# Antibody Fv mutations against a glutaredoxin-like protein

The target was a glutaredoxin-like protein from the Candida/Lodderomyces clade: MSLIRQFSRHLYASSCVRGPAAFSLTFFTKDNCKLCSDAKMVLEKSLKSPTLKNANFIIKNVDIQALENREWFDKYCYDVPVLHIEKPGAKLKKFMHYLHEDDIIRELRSEQ

Starting Fv, with each chain numbered sequentially: VH: EVQLVESGGGLVQPGGSLRLSCAASEITFDDHYMRWVRQAPGKGLEWVSDILDDGTAYYADSVKGRFSISRDNSKNTMYLQMSDLRAEDTAVYYCARGYAVDGQIKHVWGQGTTVTVSS VL: DIQMTQSPASLSASVGDRVTISCQASQDVDSAVNWYQHKPGRAPKLLIFDSTILQTGVPSRFSGSGSGTHFTLTISSLQPEDIATYYCLQRYRPPPTFGGGTKVEIK

Computed backbone of the complex, before any changes:
Amino acid sequence: MSLIRQFSRHLYASSCVRGPAAFSLTFFTKDNCKLCSDAKMVLEKSLKSPTLKNANFIIKNVDIQALENREWFDKYCYDVPVLHIEKPGAKLKKFMHYLHEDDIIRELRSEQ
Amino acid sequence: EVQLVESGGGLVQPGGSLRLSCAASEITFDDHYMRWVRQAPGKGLEWVSDILDDGTAYYADSVKGRFSISRDNSKNTMYLQMSDLRAEDTAVYYCARGYAVDGQIKHVWGQGTTVTVSS
Amino acid sequence: DIQMTQSPASLSASVGDRVTISCQASQDVDSAVNWYQHKPGRAPKLLIFDSTILQTGVPSRFSGSGSGTHFTLTISSLQPEDIATYYCLQRYRPPPTFGGGTKVEIK
């Protein structure tokens, strides 16, 4: 599956109230993985939540089977799907195996 | 509930071959991994081999080139083909699976099958 | 390969005692350590997944902690049915590797 990167920067969405703060989401996946397909749909649905409409996200999909991702394959080959959520100044949040929309939205709404 | 049953153990001479089987009691193929672990007499647990749902296989250095893991999804069964067996391969061999069901990953082990390599 | 050094090799404790078993990884393994209980003649049993996650059906007296290179399994109040050998396993990267085991007995 192709790498999806999304920058949400609208001219009239004006960041005058909030600066361009970006949360980095990295989704680790592989081909022919039912859990991965299910988790991707949950993630995509979560990111469309109206409660997150003003947030900036950088989204990267990592195919752990790709040659350039050998180190990720070694780390997560037993655990995909894995989702990393990195927020400025916060510890990395990791979800594994099953993703839950409520947990993802709660984490993305948290400023700490 | 899924149960795993190993079979194919027995007494074999050094240099011989043996094939172990691990059959699951229920039809489910949402496997995250399948694994062989062994325990030699008086020793601890030793990982032997894994096979992932995409067919990727890993082997302990002690068995690489001599053992081959495979799976037959139509029979819900994993295999360990052992060749060029040595005295140090004497152990109880356990199979284990991690599989997805009802929103959980379940981790199950079989009861073990004994392999004895002796003249 | 990542080596897992487990201590102690054996211990003897009274019913009700708090028991702590440690496992040291030869390199940083994040949180990717499982704990197993193994009784002779029985299948091994997963107790703790990913350092801290208690598995369904495992008594709450078992807990796990640690990250990086140092990990512990704790039994808060040892019971007679806890006589077993306990193993850590790193699953950070292949090949997975077990610690040497800790045999727990009641004195």
């Amino acid at each position: 599956m192709s790498l999806i990167r999304q920058f949400s920067r609208h001219l009239y969405a004006s960041s005058c109230v909030r600066g361009p703060a970006a949360f980095s989401l990295t989704f680790f996946t592989k081909d022919n993985c039912k859990l991965c397909s299910d988790a991707k749909m949950v993630l995509e649905k979560s990111l469309k939540s109206p409660t997150l409409k003003n947030a900036n996200f950088i989204i990267k999909n990592v195919d752990i089977q790709a040659l350039e991702n050998r180190e990720w394959f070694d780390k997560y080959c037993y655990d995909v799907p894995v989702l990393h959520i990195e927020k400025p100044g916060a510890k990395l949040k990791k979800f594994m195996h099953y993703l839950h929309e409520d947990d993802i939205i709660r984490e993305l709404r948290s400023e700490q | 509930e899924v149960q795993l049953v190993e079979s194919g153990g027995g007494l074999v001479q050094p240099g011989g071959s043996l094939r172990l089987s691990c059959a699951a009691s229920e039809i489910t193929f949402d496997d995250h991994y399948m694994r062989w672990v062994r325990q030699a007499p008086g020793k601890g647990l030793e990982w032997v081999s894994d096979i992932l749902d995409d067919g990727t296989a890993y082997y302990a250095d002690s068995v690489k080139g001599r053992f081959s893991i495979s799976r037959d999804n139509s029979k819900n069964t994993m295999y360990l083909q052992m060749s060029d067996l040595r005295a140090e391969d004497t152990a109880v061999y356990y199979c284990a699976r991690g599989y997805a069901v009802d929103g959980q990953i379940k981790h199950v082990w079989g009861q073990g099958t004994t392999v004895t390599v002796s003249s | 390969d990542i080596q897992m050094t487990q201590s102690p090799a054996s211990l003897s404790a009274s019913v009700g005692d708090r028991v702590t078993i440690s496992c040291q990884a030869s390199q940083d393994v994040d949180s990717a350590v499982n704990w197993y209980q193994h009784k002779p003649g029985r299948a091994p049993k997963l107790l703790i997944f990913d350092s801290t996650i208690l598995q369904t059906g495992v008594p709450s007296r078992f807990s796990g902690s640690g990250s990086g290179t140092h990990f512990t399994l704790t039994i808060s109040s040892l019971q007679p049915e806890d006589i077993a050998t306990y193993y850590c396993l790193q699953r950070y990267r292949p090949p997975p590797t077990f610690g040497g085991g800790t045999k727990v007995e009641i004195k």

All structures and outcomes described here were computed, and none was measured experimentally.

## Heavy Y58R and light Y92W/P96S

Heavy Y58R with light Y92W/P96S was predicted to be harmless but no better, so the starting Fv remained the working design. In CDR-H2, Tyr58 had only grazed the target, whereas Arg58 formed a salt bridge with target Asp74 and a hydrogen bond to Tyr78. In CDR-L3, Trp92 still rested against target Lys75, and Ser96 lost a faint contact with Tyr78. The pose shifted and added light-chain bonds to target Lys94 and Glu71, yet these brought no net benefit.

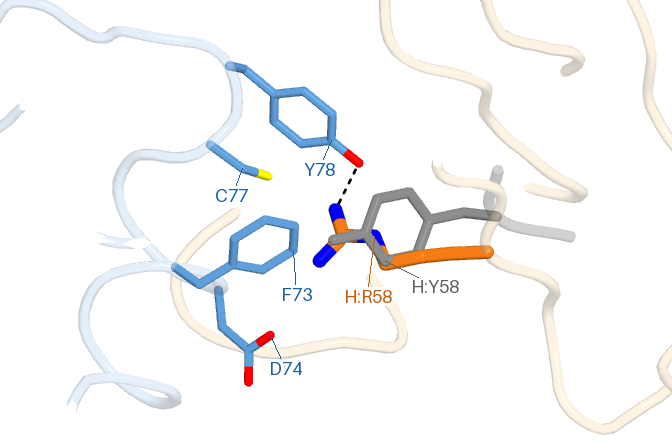
Heavy Y58R (old side chain gray, new orange) near target Phe73, Asp74, Cys77 and Tyr78 (blue). Here and below, any dashes link polar atoms that lie close in one sampled model; the text follows the consensus of the predictions, so the two can differ.

## Heavy Y33H/L52M and light Y92F

The predicted effect of heavy Y33H/L52M with light Y92F was negative. Heavy Tyr33 (CDR-H1) and Leu52 (CDR-H2) had both lain against target Tyr78, and light Tyr92 against Lys75. The mutant could not be placed reliably, but a smaller ring and a more flexible chain may have loosened the fit around Tyr78.

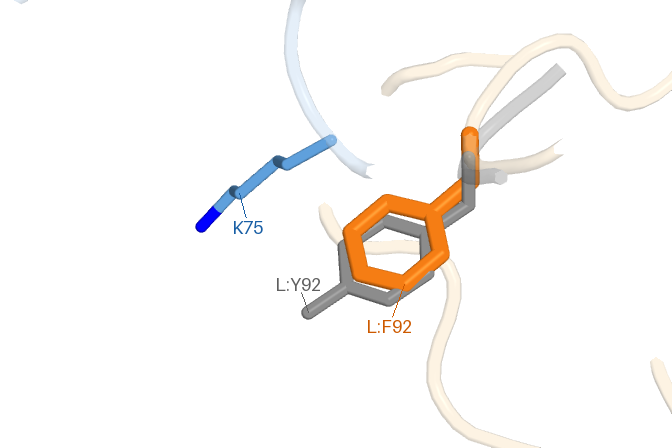
Light Y92F beside target Lys75.

## Heavy D50I/D53P and light D50N

Heavy D50I/D53P with light D50N was far inferior by the score and gave no dependable pose. In CDR-H2, isoleucine could not reproduce the hydrogen bond from Asp50 to target Tyr78, nor proline the salt bridge from Asp53 to Lys30. Light Asp50 (CDR-L2), beside target Met96, also lost its charge.

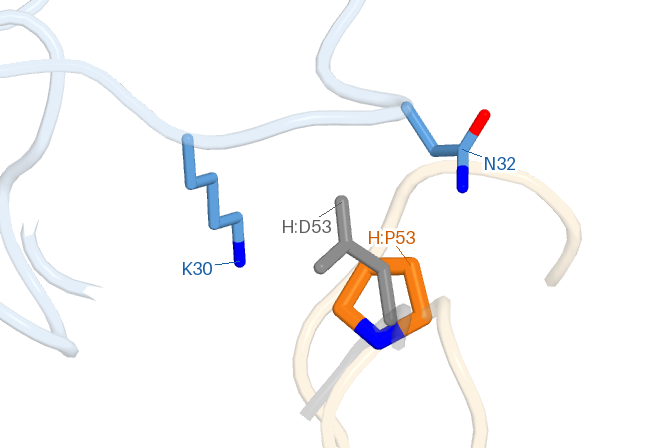
Heavy D53P, overlaid on the earlier pose, near target Lys30 and Asn32.

## Heavy R35W/T56E and light R91Y

Combining heavy R35W/T56E with light R91Y was predicted to be very harmful, and the pose was uncertain. Light Arg91 (CDR-L3) had paired with target Asp79. On the heavy chain, the mutations put a bulky ring near target Tyr78 and a charge where Thr56 had met Phe73, either of which could have fitted poorly.

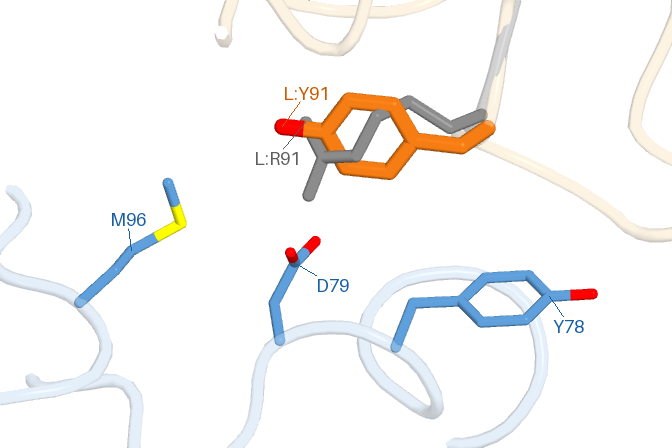
Light R91Y, overlaid on the earlier pose, near target Tyr78, Asp79 and Met96.

## Heavy Y33D/V101A and light Y92Q

For heavy Y33D/V101A with light Y92Q, the predicted effect was strongly negative. No reliable complex emerged. Losing the aromatic rings that had covered target Tyr78 and Lys75 plausibly mattered more than shortening heavy Val101 (CDR-H3), which scarcely reached target Tyr98.

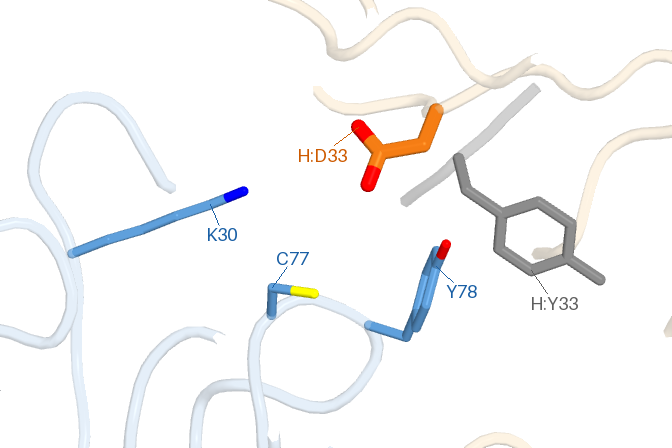
Heavy Y33D, overlaid on the earlier pose, near target Lys30, Cys77 and Tyr78.

## Heavy D30F/Y58R/V101K

Heavy D30F/Y58R/V101K was predicted to be helpful and became the working design. In CDR-H1, Phe30 packed against target Lys34, which the aspartate had only brushed; a lysine's long hydrocarbon stem can support such a ring. Arg58 lay against target Phe73 and again paired with Asp74, while Lys101 stayed at the fringe near Tyr98. Light Ser31 and Asp50 gained a hydrogen bond and a salt bridge, respectively, to target Lys94. Since Y58R had also appeared in a neutral mutant, it could not be credited alone.

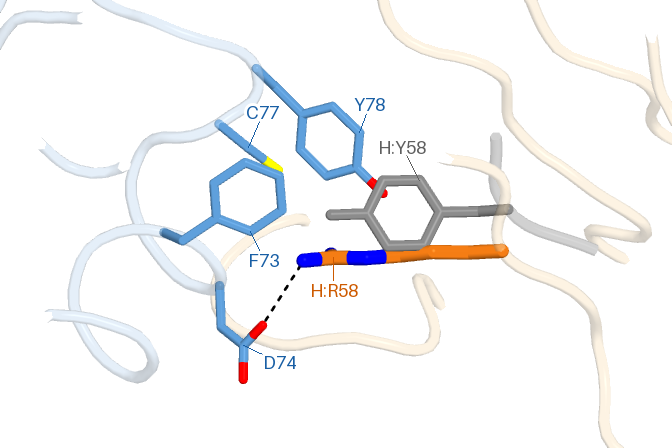
Heavy Y58R near target Phe73, Asp74, Cys77 and Tyr78.

## Heavy F30L/Y33W and light D50G

Heavy F30L/Y33W with light D50G proved far inferior to the new working design by the score, with no trustworthy pose. Glycine removed the light-chain side chain that had engaged target Lys94 and Met96. Heavy Leu30 offered target Lys34 no ring, and Trp33 may have been too large beside Tyr78.

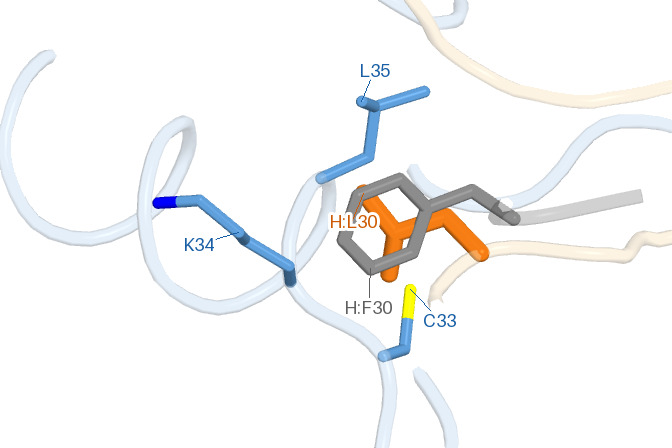
Heavy F30L near target Cys33, Lys34 and Leu35.

## Heavy Y33E/D53Y and light D30E

A strongly negative effect was predicted for heavy Y33E/D53Y with light D30E, and the placement was unresolved. Heavy Tyr53 gave up the salt bridge to target Lys30, while Glu33 introduced a charge near Tyr78. Light Glu30 (CDR-L1) lengthened the acid that now paired with target Lys94. The three contributions could not be separated.

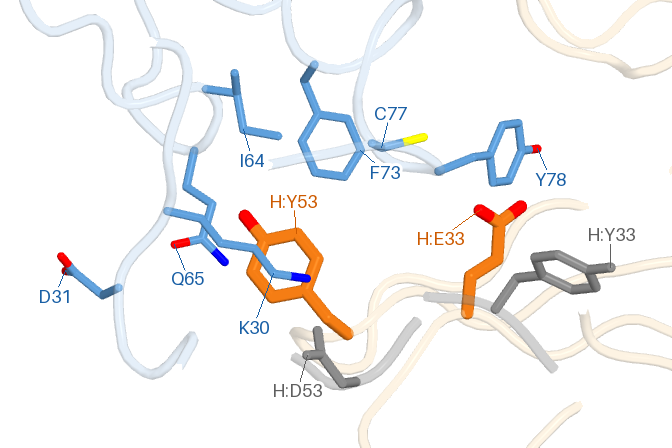
Heavy D53Y and Y33E, overlaid on the earlier pose, near target Lys30, Ile64, Gln65, Phe73, Cys77 and Tyr78.

## Heavy R58Q/I105L and light D50L

Heavy R58Q/I105L with light D50L was predicted to be very harmful. The pose was unreliable, perhaps because neutral side chains could form neither the heavy Arg58 salt bridge to target Asp74 nor the light Asp50 bridge to Lys94. The CDR-H3 mutation also reshaped heavy Ile105, which had rested on target His97.

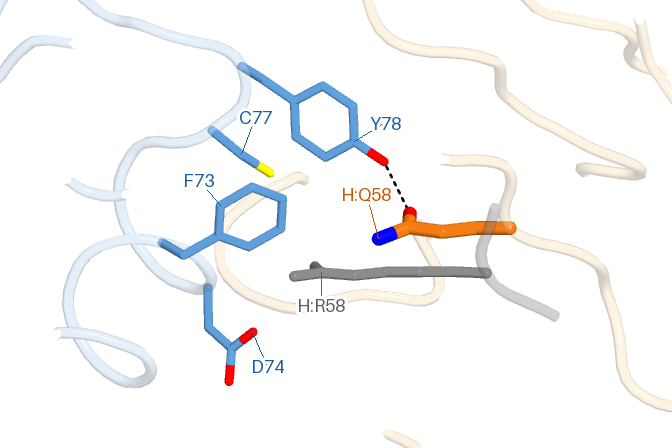
Heavy R58Q near target Phe73, Asp74, Cys77 and Tyr78.

## Heavy F30W/R35L/T56W

By the score, heavy F30W/R35L/T56W was markedly inferior, and it yielded no credible pose. Tryptophans replaced smaller residues that had packed against target Lys34 and Phe73, possibly crowding those sites. Leu35 removed a polar group from the vicinity of target Tyr78.

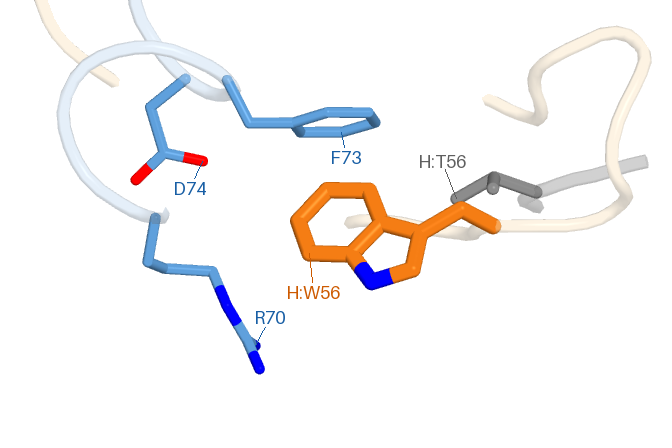
Heavy T56W near target Arg70, Phe73 and Asp74.

## Heavy F30D/R58Y and light S31N

The predicted effect of heavy F30D/R58Y with light S31N was strongly negative, leaving the pose in doubt. The heavy mutations restored the starting residues, removing the ring on target Lys34 and the charge facing Asp74. That fitted a useful role for Phe30 or Arg58, although light Ser31, a hydrogen-bond partner of target Lys94, changed as well.

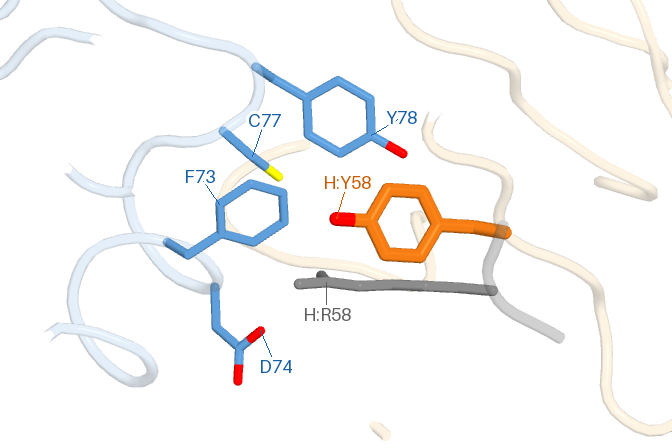
Heavy R58Y near target Phe73, Asp74, Cys77 and Tyr78.

## Heavy R35N/D50Y and light Y92W

Heavy R35N/D50Y with light Y92W was predicted to be severely harmful and could not be positioned with confidence. Light Trp92 had earlier been tolerated against target Lys75, which pointed toward the heavy mutations. Both lay near target Tyr78, where a bulky ring replaced the hydrogen-bonding Asp50.

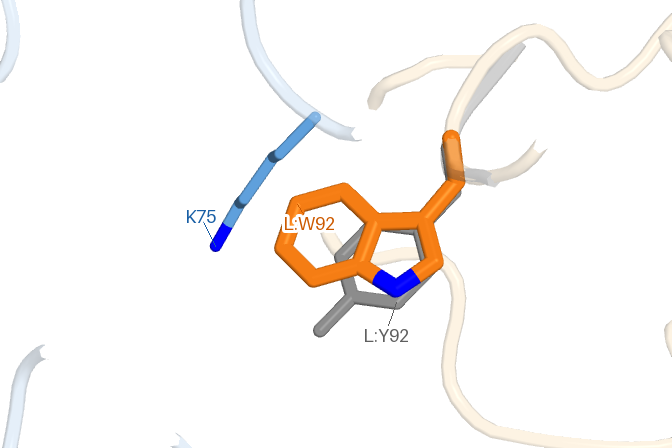
Light Y92W, overlaid on the earlier pose, beside target Lys75.

## Heavy R58L/I105Y and light P96Y

Heavy R58L/I105Y with light P96Y was much inferior by the score, without a convincing pose. Heavy Leu58 could not pair with target Asp74. The tyrosines may also have been too large for the spaces where heavy Ile105 had met target His97 and light Pro96 had met Tyr78.

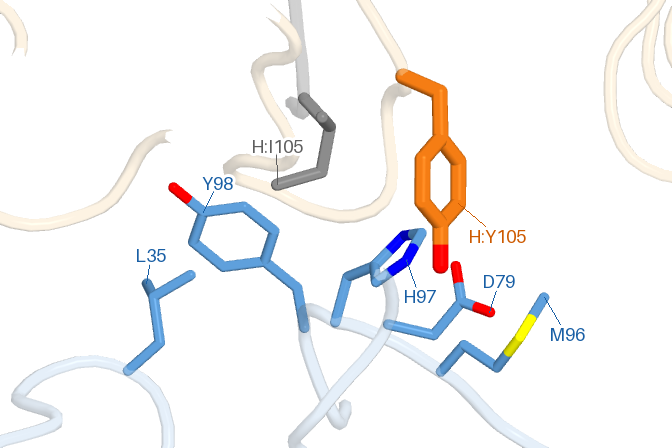
Heavy I105Y, overlaid on the earlier pose, near target Leu35, Asp79, Met96, His97 and Tyr98.

## Heavy L52M and light D50W/R93Y

Heavy L52M with light D50W/R93Y was predicted to be harmful. The pose shifted, and none of the new side chains held a steady contact. Heavy Leu52 had packed against target Phe73, Cys77 and Tyr78, and light Asp50 had engaged Lys94 and Met96; light Arg93 had only skimmed Asp74. Light Ser31 and Pro96 also lost their partners, suggesting that the disturbance spread beyond the mutated sites.

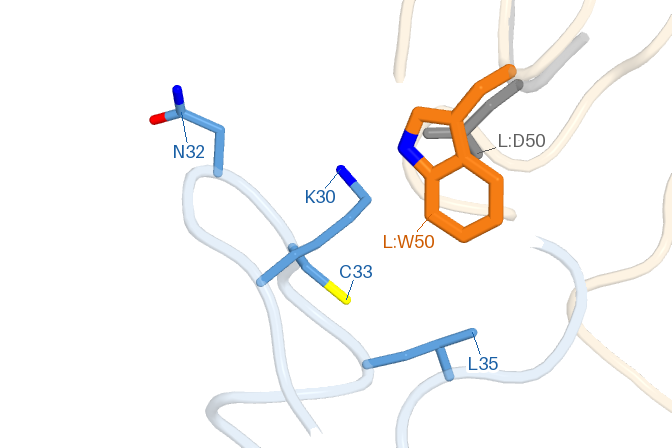
Light D50W, with the old binder overlaid on the new pose, near target Lys30, Asn32, Cys33 and Leu35.

## Heavy A100D/I105L and light F49Y

For heavy A100D/I105L with light F49Y, the predicted effect was sharply negative, and no pose was dependable. Heavy Ala100 (CDR-H3) had touched the nonpolar target Leu35, probably a poor neighbor for a carboxylate. Heavy Ile105 and the light framework residue Phe49 had both packed against target His97, so even their conservative replacements may have contributed.

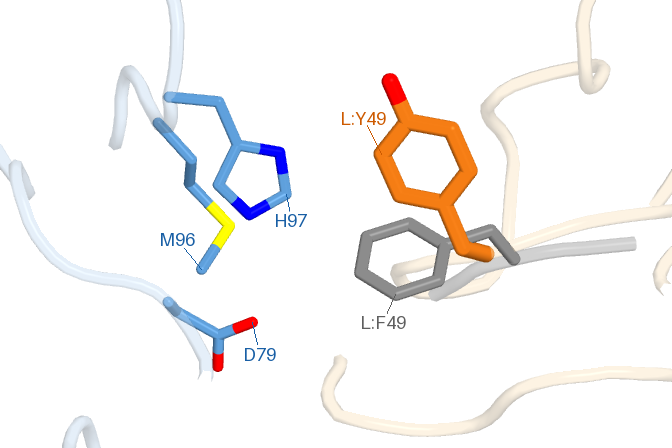
Light F49Y near target Asp79, Met96 and His97.

## Heavy H32Y/D53W and light R91S

Heavy H32Y/D53W with light R91S was predicted to be very helpful and became the working design. Heavy Trp53 traded the salt bridge with target Lys30 for broad packing against Lys30, Ile64, Gln65, Phe73 and Cys77. Heavy Tyr32 (CDR-H1) kept the histidine's hydrogen bond to the target Val80 backbone and packed against Lys30, Tyr78 and Val80. Light Ser91 gave up the bridge to target Asp79 and lay against Tyr78.

Elsewhere, heavy Phe30 reached target Asn32, while the heavy Asp31 backbone and Arg35 gained hydrogen bonds to target Lys30 and Tyr78, respectively. Heavy Asp54 lost its bond to target Gln65, and heavy Arg58 and light Pro96 lost some packing. The wider aromatic coverage apparently outweighed the lost salt bridges, although no mutation was tested alone.

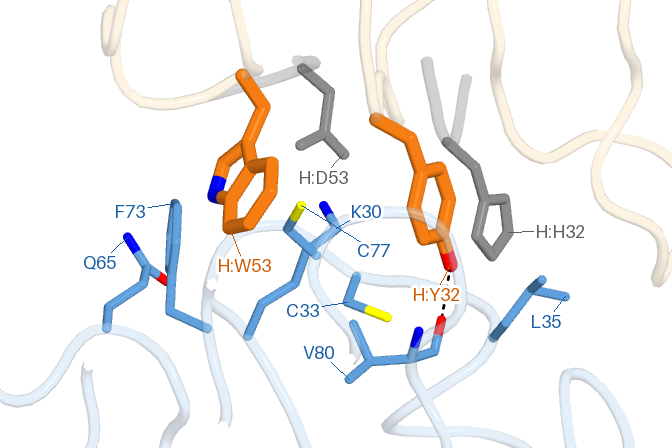
Heavy H32Y and D53W near target Lys30, Cys33, Leu35, Gln65, Phe73, Cys77 and Val80.

## Heavy W53D/G103Y and light P96F

Heavy W53D/G103Y with light P96F was far inferior by the score. Heavy Asp53 recovered the salt bridge to target Lys30 but surrendered the tryptophan's packing, and heavy Phe30, Asp31 and Tyr32 lost contacts with target Asn32 or Lys30. New packing by heavy Tyr103 (CDR-H3) on target Tyr98 and light Phe96 on Tyr78 did not compensate. This supported, without isolating, a major role for Trp53.

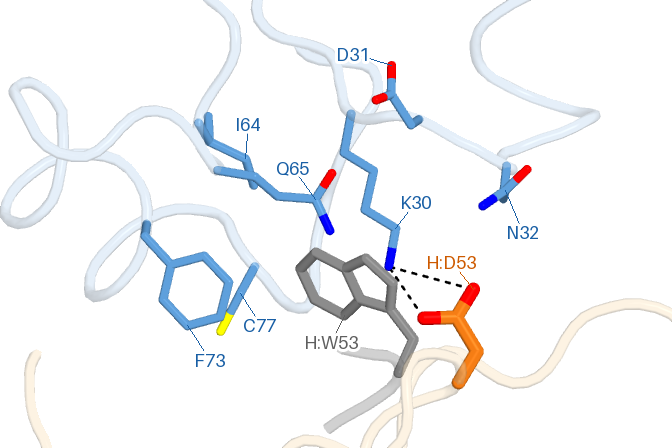
Heavy W53D near target Lys30, Asp31, Asn32, Ile64, Gln65, Phe73 and Cys77.

## Final design and target preferences

The best design carried heavy D30F/H32Y/D53W/Y58R/V101K and light R91S. It was far superior to the start by the score, and its interface was predicted with moderate confidence.

Final sequence: VH: EVQLVESGGGLVQPGGSLRLSCAASEITFFDYYMRWVRQAPGKGLEWVSDILWDGTARYADSVKGRFSISRDNSKNTMYLQMSDLRAEDTAVYYCARGYAKDGQIKHVWGQGTTVTVSS VL: DIQMTQSPASLSASVGDRVTISCQASQDVDSAVNWYQHKPGRAPKLLIFDSTILQTGVPSRFSGSGSGTHFTLTISSLQPEDIATYYCLQSYRPPPTFGGGTKVEIK

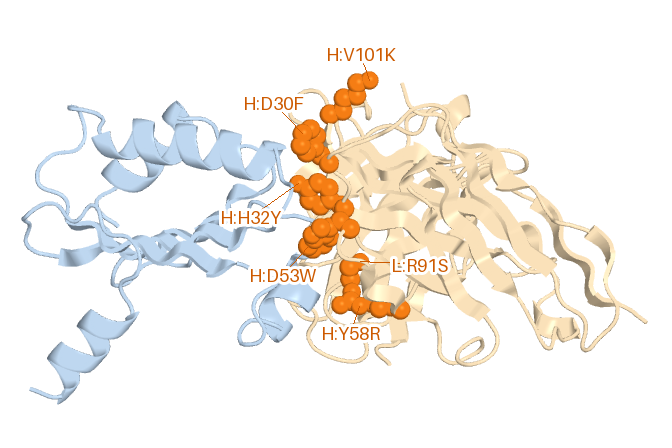
The final complex, with the target pale blue, the binder pale orange and side chains differing from the start as orange spheres.

The predictions favored a large aromatic at heavy 53 across the target patch from Lys30 to Phe73, with Leu52 alongside and rings at heavy 30 and 32. Target Tyr78 was best served by packing from heavy Tyr32, Tyr33 and light Ser91, plus hydrogen bonds from heavy Arg35 and Asp50. Nonpolar heavy Ala100 and Ile105 and light Phe49 suited target Leu35 and His97. Complementary charges were favored at heavy Arg58 for target Asp74, despite the nearby target Arg70, and at light Asp30 and Asp50 for target Lys75 and Lys94.

Because mutations came in groups, the cautions remained inferences. The predictions argued against acids at heavy 33 or 100, against replacing heavy Arg35, Arg58 or either chain's Asp50, and against exchanging the broad packing of heavy Trp53 for a salt bridge.